# An antibody Fv against a Ranunculaceae glutaredoxin

The target, a glutaredoxin from Ranunculaceae: MLELYERRCPPGGKNSVIVYKTSGGNKKAIEDFNEIVFKFHLEQIEFTVRDIYEDLRFRNELAKVLGKKDVKAPVVSVKGRLIGGLDEVEKLSYEELAILFHGIPKKYKEESDD

The starting binder, an antibody Fv: VH: QVQLVQSGAEVKKPGSSVKVSCKASGGSLRISLVSWVRQAPGQGLEWMGWIIQLFDATNYAQKFQGRVIITADESSNTAYMELNSLKSEDTAVYYCAKLARLRNSSGGLTSQDYFDIWGQGTMVTVSS VL: DIVLTQTPLSLPVSLGDQASISCRSSQSLLDRKGNNNLHWYLQKPGQSPKLLIYKASNRASGVPDRFSGSGSGTDFTLKISRVEAEDLGVYFCSQGNQRGTFTFGAGTKLELK

Structure prediction before any mutation:
């Protein structure tokens, strides 16, 4: 399954989920990012956000991940593999999501309030 | 159990802004999806937007895009909704609410897509 | 956006009656996990909404068994087997669209004849 995704590992991406966003993007880019965040939140996926508008180092990093200079966000990278944007995330089955995100360290400790 | 307590009622003039607070106790809002929903007098419920503080992520209903700003402050465990350029049709009760998080049979805590905890509501009256 | 259409908008009853409220969705709410993501809230006069039924048929904590939810896909029903005074108020169906947006039905007011 993971071998179907092109391996282009950003710095710190080997054991993490990274979502690239652009806060200066058009309406679609912002909406797509928010939908990815919502989907990952419901599935309890731990991820980090890298904003290519706020930090040109992230824009250059994403250009290397995509292999091109004209970068578009959002883009999801999982354990050093390029997944893509919302369209690619939406094509993933429940089983594929479970395999893809297996072994990602939790960023925060899960606690019951009850 | 998490409890949500909102700031008091406000009376505003058209063209002004209002900022309503939603303070949590009994748990942190950091990992929760907190949403704002309003209800004009005698009307139904209207979703405005949400925030997930952990991811610095917000989403706004198209109707409110450009006028609403939803924020959160971790140190005070409080979410905020600011509505700008107020008009008389913005007269409503404003609620904050959080998504349910339930423990599944394997012991994991999962977010749901429904609201289990609501604040008491904040009446905002816009009149000239 | 997903539109939820509730019928009736007003439901006058006598205490002890059976009540039935319908919610129809413009799109299927059945997800790939097999859940019907349609939820019901009760708002009593002067109060905030309170969760009643989640995922079409599951009663929230503390909700009496005289409340039942059913339905699948686009058509959903909330039933109250014997209406009590504490059941009076406005009932809203809701969906939490897996695309990060939320919508509500217009509400059904359950009131005494």
């Amino acid at each position: 399954m993971l071998e179907l995704y092109e391996r282009r590992c950003p710095p710190g991406g080997k054991n993490s989920v990274i979502v690239y966003k652009t806060s200066g993007g058009n309406k679609k880019a912002i909406e797509d990012f928010n939908e990815i965040v919502f989907k990952f939140h419901l599935e309890q996926i731990e991820f980090t956000v890298r904003d290519i508008y706020e930090d040109l180092r992230f824009r250059n990093e994403l250009a290397k991940v995509l292999g091109k200079k004209d970068v578009k966000a959002p883009v999801v990278s999982v354990k050093g593999r390029l997944i893509g944007g919302l369209d690619e995330v939406e094509k993933l089955s429940y089983e594929e999501l479970a395999i893809l995100f297996h072994g990602i360290p939790k960023k925060y400790k899960e606690e019951s309030d009850d | 159990q998490v409890q949500l307590v909102q700031s008091g009622a406000e009376v505003k003039k058209p063209g002004s802004s209002v900022k309503v607070s939603c303070k949590a106790s009994g748990g942190s809002l950091r990992i929760s999806l907190v949403s704002w929903v309003r209800q004009a007098p005698g009307q139904g419920l209207e979703w405005m937007g949400w925030i997930i503080q952990l991811f610095d992520a917000t989403n706004y209903a198209q109707k409110f895009q450009g006028r609403v700003i939803i924020t959160a402050d971790e140190s005070s465990n409080t979410a905020y909704m600011e509505l700008n350029s107020l008009k008389s049709e913005d007269t409503a009760v404003y609620y904050c609410a959080k998504l349910a998080r339930l423990r599944n049979s394997s012991g994991g805590l999962t977010s749901q897509d429904y609201f289990d905890i609501w604040g008491q509501g904040t009446m905002v009256t816009v009149s000239s | 956006d997903i539109v939820l259409t509730q019928t009736p908008l007003s439901l006058p009853v006598s205490l002890g009656d059976q009540a039935s409220i319908s919610c129809r969705s413009s799109q299927s709410l059945l997800d790939r996990k097999g859940n019907n993501n349609l939820h019901w809230y009760l708002q009593k006069p002067g109060q905030s909404p309170k969760l009643l039924i989640y995922k079409a048929s599951n009663r929230a904590s503390g909700v009496p068994d005289r409340f039942s939810g059913s339905g699948s896909g686009t058509d959903f029903t909330l039933k109250i087997s014997r209406v009590e005074a504490e059941d009076l108020g406005v009932y809203f169906c809701s969906q939490g669209n897996q695309r990060g947006t939320f919508t509500f039905g217009a509400g059904t007011k359950l009131e005494l004849k």

Binder residues carry the prefix H: or L: for the heavy or light chain, each numbered sequentially; target residues have no prefix. Every structure and binding outcome here is predicted rather than measured.

The site centres on a target helix bearing Asn34, Val37, Phe38 and His41. CDR-H2 lies along it and reaches Phe47 and Tyr108, while CDR-H3 meets Leu42, Gln44 and Glu111. Light-chain loops contact Glu35, Phe38, Glu43, Leu92 and Tyr94. Each round modifies the baseline, the best design so far.

Round 1. With H:Trp50→Leu/H:Leu109→Arg/L:Arg99→Tyr introduced, predicted affinity falls sharply. In the baseline, H:Trp50 rests on Phe38, H:Leu109 meets Gln44 and Glu111, and L:Arg99 forms a salt bridge with Glu35. The variant cannot be placed reliably, so its contacts are unknown. Removing the large aromatic ring beside Phe38 is one plausible cost.

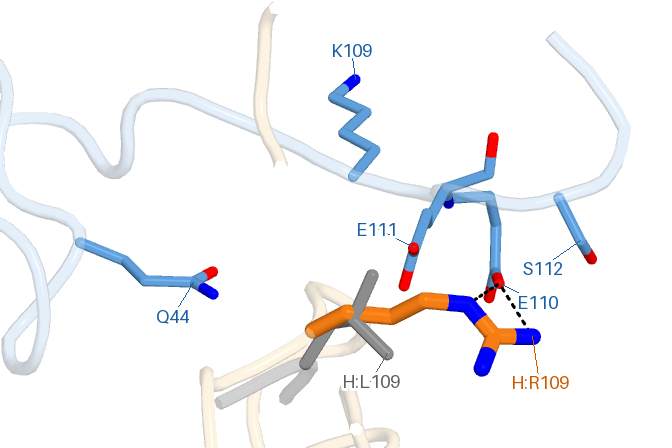
H:Leu109→Arg near Gln44 and Glu111, with the old side chain gray, the new one orange and target residues blue. Each close-up shows one of several predicted models, with close polar atoms joined by dashes; the discussion ignores those that don't recur across predictions.

Round 2. The substitutions are H:Asn59→Leu/L:Gly96→Glu/L:Gly100→Tyr, and the modelled hold on the target is far looser. Again no dependable binding arrangement emerges. H:Asn59 normally lies against Asn34, and both CDR-L3 glycines graze Phe38. Larger side chains may crowd that ring or distort the loop.

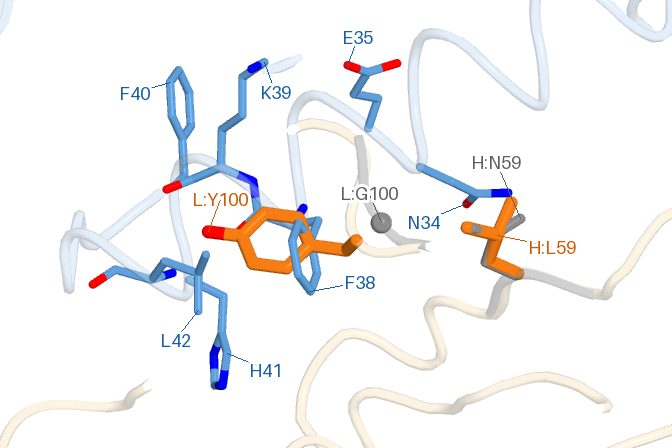
L:Gly100→Tyr and H:Asn59→Leu, with the variant laid onto the earlier design's pose, near Asn34, Glu35 and Phe38.

Round 3. H:Phe55→Asp/H:Thr58→Phe/H:Thr110→Ser is likely to make little difference. H:Asp55 still touches Val37 and Phe47 and adds a salt bridge to Lys107, while H:Asp56 pairs with Lys21. Position H:58 keeps its hydrogen bond to Asn34, which uses the backbone, and H:Ser110 remains peripheral. The new charge pairs may offset the loss of the ring and of H:Asn59's contact with Asn34. The starting design remains the baseline.

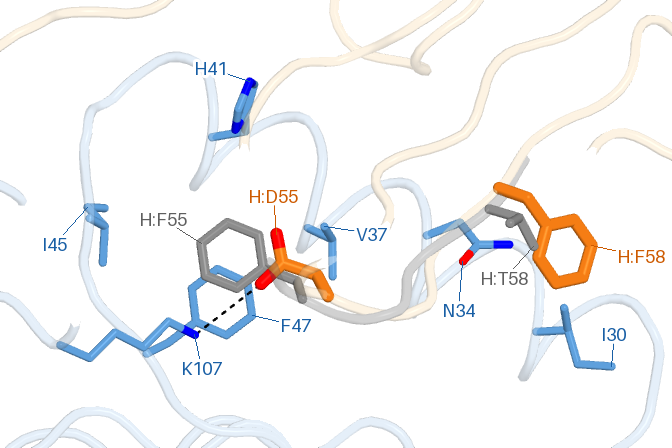
H:Phe55→Asp and H:Thr58→Phe near Asn34, Val37, Phe47 and Lys107.

Round 4. Relative to the baseline, H:Ile31→Asn/H:Phe55→Tyr/L:Arg99→Ser makes the Fv a better predicted binder. H:Tyr55 retains the contacts with Val37 and Phe47 and extends to Val49. H:Asn31 only brushes His41, as isoleucine did. L:Ser99 stays against Glu35 without the salt bridge, which thus appears dispensable. The tyrosine's longer reach may explain the gain, though it is not tested alone. All three substitutions are carried forward.

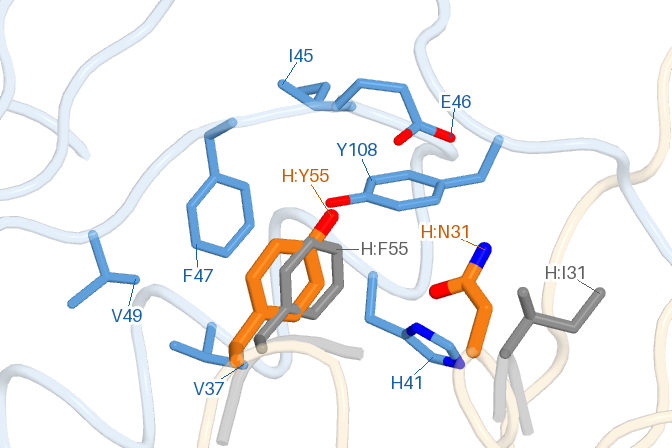
H:Phe55→Tyr and H:Ile31→Asn near Val37, His41, Phe47 and Val49.

Round 5. The H:Leu109→Ile/H:Ser111→Gly/L:Arg32→Lys variant performs better than the baseline in prediction. H:Ile109 trades a backbone hydrogen bond to Gln44 for packing along Gln44, Glu110, Glu111 and Ser112. H:Gly111 gives up serine's hydrogen bonds to His41 but bonds to Leu42, backbone to backbone. H:Arg101 gains a similar link to the target's Asp113. L:Lys32 keeps the bond to Glu90's backbone and loses that to Leu92, and H:Tyr55 leaves Val37. CDR-H3 seems to settle more closely against the acidic C-terminal tail. This variant becomes the baseline.

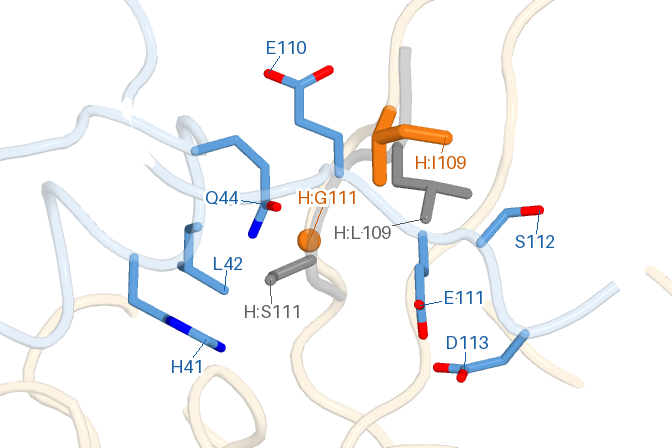
H:Leu109→Ile and H:Ser111→Gly near His41, Leu42, Gln44 and Glu110.

Round 6. Given H:Tyr55→Ala/H:Leu102→Arg/H:Gly111→Asp, the Fv is expected to bind less strongly. H:Arg102 adds a salt bridge to Asp114, and H:Asp111 hydrogen-bonds to His41 and Gln44. However, H:Ala55 no longer reaches Val49, H:Leu54 loses Tyr108, H:Ala57 loses Val37 and H:Ile109 loses Gln44. The polar gains apparently do not repay the lost packing, and the variant is dropped.

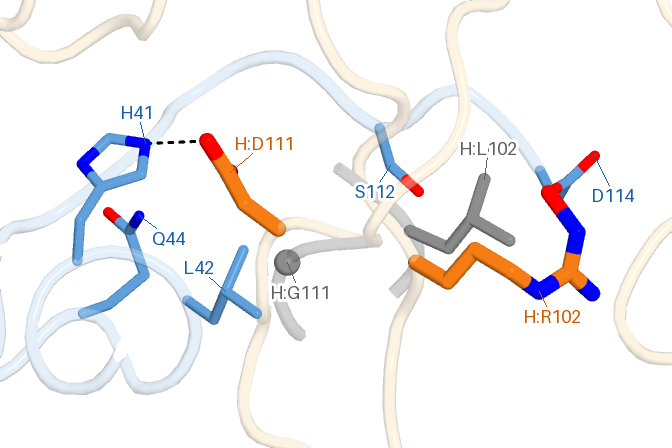
H:Gly111→Asp and H:Leu102→Arg near His41, Gln44 and Asp114.

Round 7. With H:Asn59→Leu/H:Leu102→Lys/L:Gly100→Leu in place, computed affinity falls. H:Lys102 pairs with Asp114, L:Leu100 presses against Glu35 and Phe38, and H:Tyr55 regains Val37. Yet H:Leu59 abandons Asn34, and heavy-chain contacts with His41, Gln44 and Tyr108 lapse. Added bulk at L:100 may displace the heavy chain, or leucine may suit polar Asn34 poorly. Round 2 also changes both positions, so the explanations cannot be separated. The baseline stands.

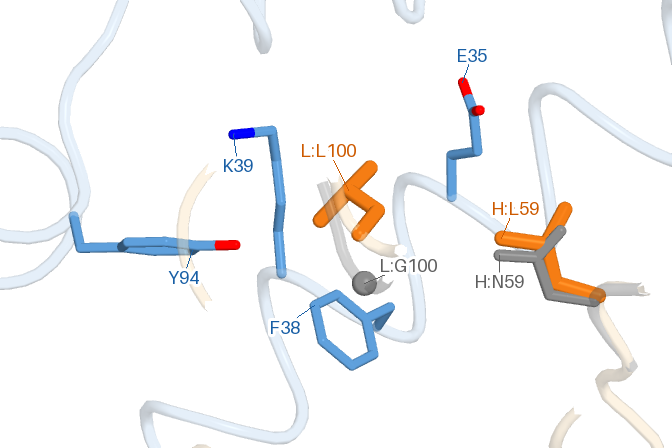
L:Gly100→Leu and H:Asn59→Leu, with the old binder laid onto the new pose, near Glu35, Phe38 and Lys39.

Round 8. The substitutions H:Arg30→Pro/H:Arg101→Ile/H:Gly111→Tyr give a looser predicted hold. H:Pro30 forfeits only a glancing contact with Tyr108. H:Ile101 touches Glu111 but loses arginine's salt bridge and backbone bonds to the target's Asp113, and H:Lys98 loses its bridge to the same residue. H:Tyr111 contacts His41, Leu42, Gln44 and Glu111, but without the backbone bond to Leu42. Releasing the acidic tail probably outweighs this new packing. Nothing is retained.

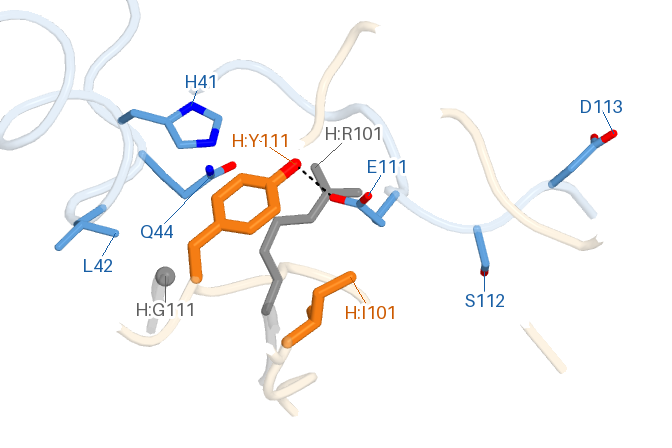
H:Gly111→Tyr and H:Arg101→Ile near Leu42, Glu111 and the target's Asp113.

Round 9. H:Leu102→Arg/L:Asn97→Ser/L:Gln98→Ser is likely neutral. Here H:Arg102 merely skims Ser112 and Asp114, with less contact than leucine and no salt bridge. L:Ser97 stays at the margin of Phe38, while L:Ser98 gains hydrogen bonding to Lys39. Such bonds at an exposed edge compete with water and may be worth little. The baseline is unchanged.

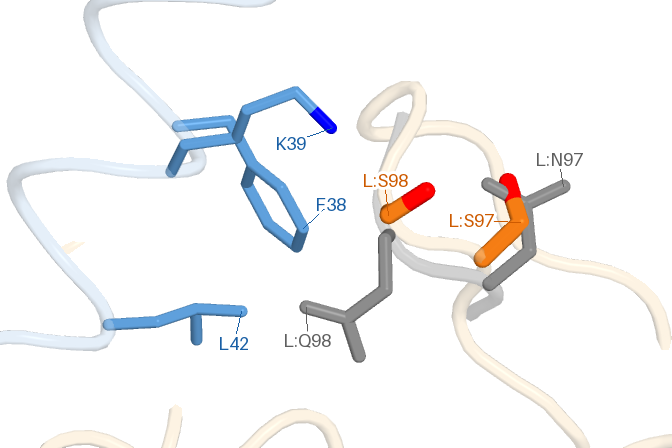
L:Gln98→Ser and L:Asn97→Ser near Phe38, Lys39 and Leu42.

Round 10. Against the baseline, H:Leu54→Val/H:Tyr55→Leu/H:Leu99→Thr yields a much poorer predicted binder. The shorter H:Val54 loses Tyr108, and H:Leu55 keeps Phe47 but not Val49. H:Thr99 makes only faint contact, like its predecessor. CDR-H3 also loses its packing against Gln44 and its backbone bond to Leu42. Hydrophobicity alone seems insufficient at the CDR-H2 tip, where reach may matter too. The variant is set aside.

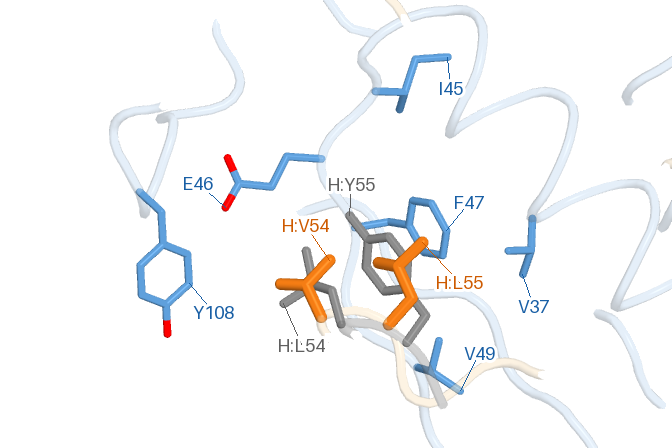
H:Tyr55→Leu and H:Leu54→Val near Phe47, Val49 and Tyr108.

Round 11. The H:Arg30→Ser/H:Thr110→Gln/L:Ser99→Asn variant is computed to perform on par with the baseline. H:Ser30 loses the faint contact with Tyr108, H:Gln110 reaches far enough to hydrogen-bond to Leu42's backbone, and L:Asn99 sits against Glu35 as serine does. These positions appear tolerant of such polar replacements, but none is kept.

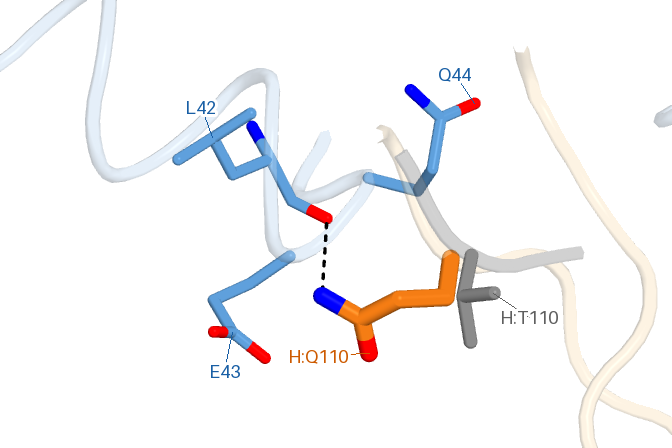
H:Thr110→Gln near Leu42, Glu43 and Gln44.

Round 12. Carrying H:Ala100→Gly/H:Leu102→Arg/H:Asp116→Ser, the Fv is expected to bind more strongly. H:Asp116 places a negative charge close to the target's Asp113, whereas H:Ser116 hydrogen-bonds to it. H:Arg102 forms a salt bridge with Asp114, and H:Gly100 remains marginal. H:Asn31 and H:Arg101 gain contacts with Glu110, and H:Arg101 bonds to Gln44, although H:Ile109 leaves Gln44 and Glu111. Since H:Arg102 also appears in rounds 6 and 9 without a net gain, relief of charge repulsion is an attractive, unproven explanation. All three substitutions enter the baseline.

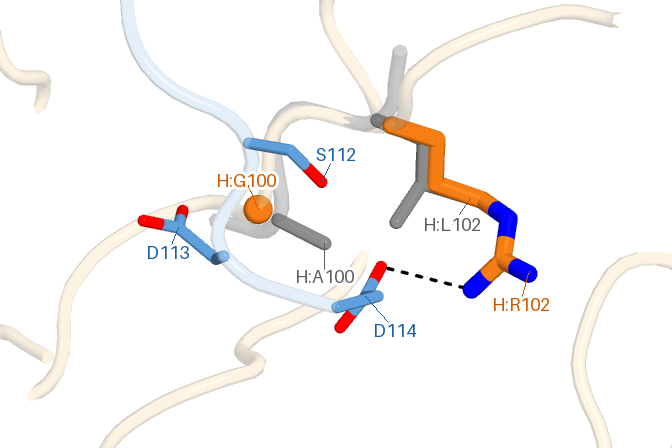
H:Leu102→Arg and H:Ala100→Gly near the target's Ser112, Asp113 and Asp114.

Round 13. With H:Leu29→Ile/H:Arg101→Lys/H:Gly108→Glu introduced, predicted affinity holds steady. Neither H:29 nor H:108 makes lasting contact, before or after. H:Lys101 keeps the bond to Gln44, but its salt bridge moves from Glu110 to Glu111 and its backbone bonds from the target's Asp113 to Asp114. That Asp113 exchanges H:Lys98 and H:Ser116 for H:Arg103 as its partner. The tail seems able to rearrange around either cation. The baseline stays.

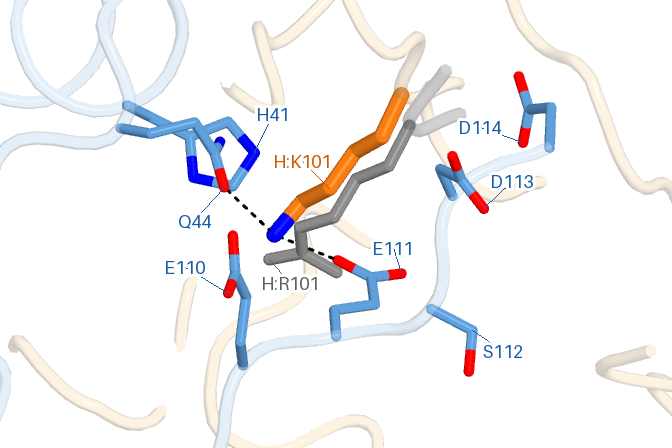
H:Arg101→Lys near the target's Gln44, Glu110, Glu111, Asp113 and Asp114.

Round 14. The substitutions are H:Ser32→His/H:Tyr55→Trp/L:Gly100→Pro, and the modelled hold is far looser. H:Trp55 contacts Val37, His41 and Phe47, but loses Val49 and tyrosine's hydrogen bond to Phe47's backbone. L:Pro100 pushes against Glu35 and Phe38, while H:His32, like serine, only grazes His41. H:Asn31's bond and H:Arg101's packing to Glu110 also go. Either the broader ring or the stiffened CDR-L3 could be responsible. The variant is discarded.

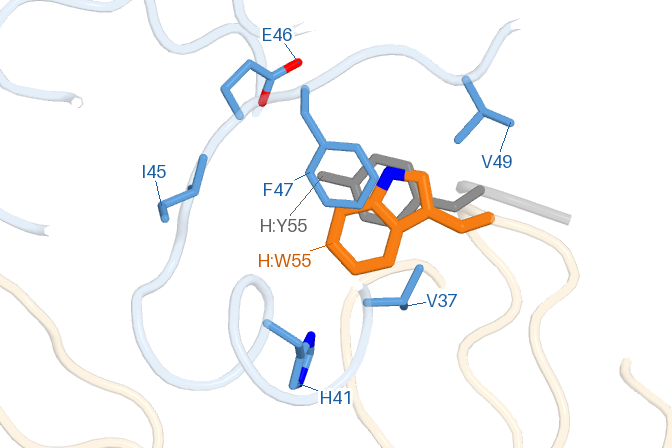
H:Tyr55→Trp near Val37, His41, Phe47 and Val49.

The best design is that of round 12, which accumulates the substitutions of rounds 4, 5 and 12. It is predicted to bind far better than the starting Fv, with a confidently modelled interface.

Its sequence: VH: QVQLVQSGAEVKKPGSSVKVSCKASGGSLRNSLVSWVRQAPGQGLEWMGWIIQLYDATNYAQKFQGRVIITADESSNTAYMELNSLKSEDTAVYYCAKLGRRRNSSGGITGQDYFSIWGQGTMVTVSS VL: DIVLTQTPLSLPVSLGDQASISCRSSQSLLDKKGNNNLHWYLQKPGQSPKLLIYKASNRASGVPDRFSGSGSGTDFTLKISRVEAEDLGVYFCSQGNQSGTFTFGAGTKLELK

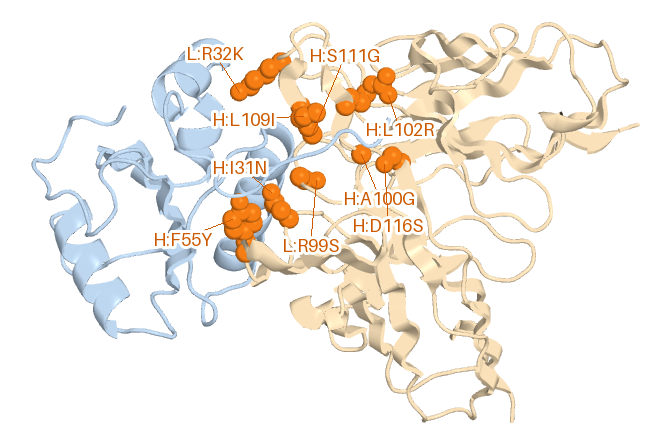
The final complex, with the target pale blue, the binder pale orange and side chains that differ from the start as orange spheres.

Because substitutions always come in groups, the preferences at single positions are inferences. On the central helix, the predictions favor aromatic and aliphatic cover: H:Trp50, H:Leu33 and L:Phe102 around Phe38, H:Ile52 against His41 and H:Ala57 against Val37. Polar H:Asn59 suits Asn34, and L:Lys33 complements Glu43. At the CDR-H2 tip they favor leucine at H:54, reaching Tyr108, and tyrosine at H:55, which spans Phe47 and Val49 and offers a hydrogen bond.

Toward the acidic tail, they favor positive charge at H:98 and H:101, a neutral hydrogen-bond donor at H:116 and, less certainly, arginine at H:102. Isoleucine at H:109 supplies packing, and glycine at H:111 suits the backbone pairing with Leu42.

They disfavor designs that replace glycine at L:100, put leucine at H:59, shorten H:54, strip the charge from H:101, carry aspartate or tyrosine at H:111, or exchange H:Tyr55 for alanine, leucine or tryptophan. Added contacts at the rim seem to count for little when they cost packing at the centre or the grip on the tail.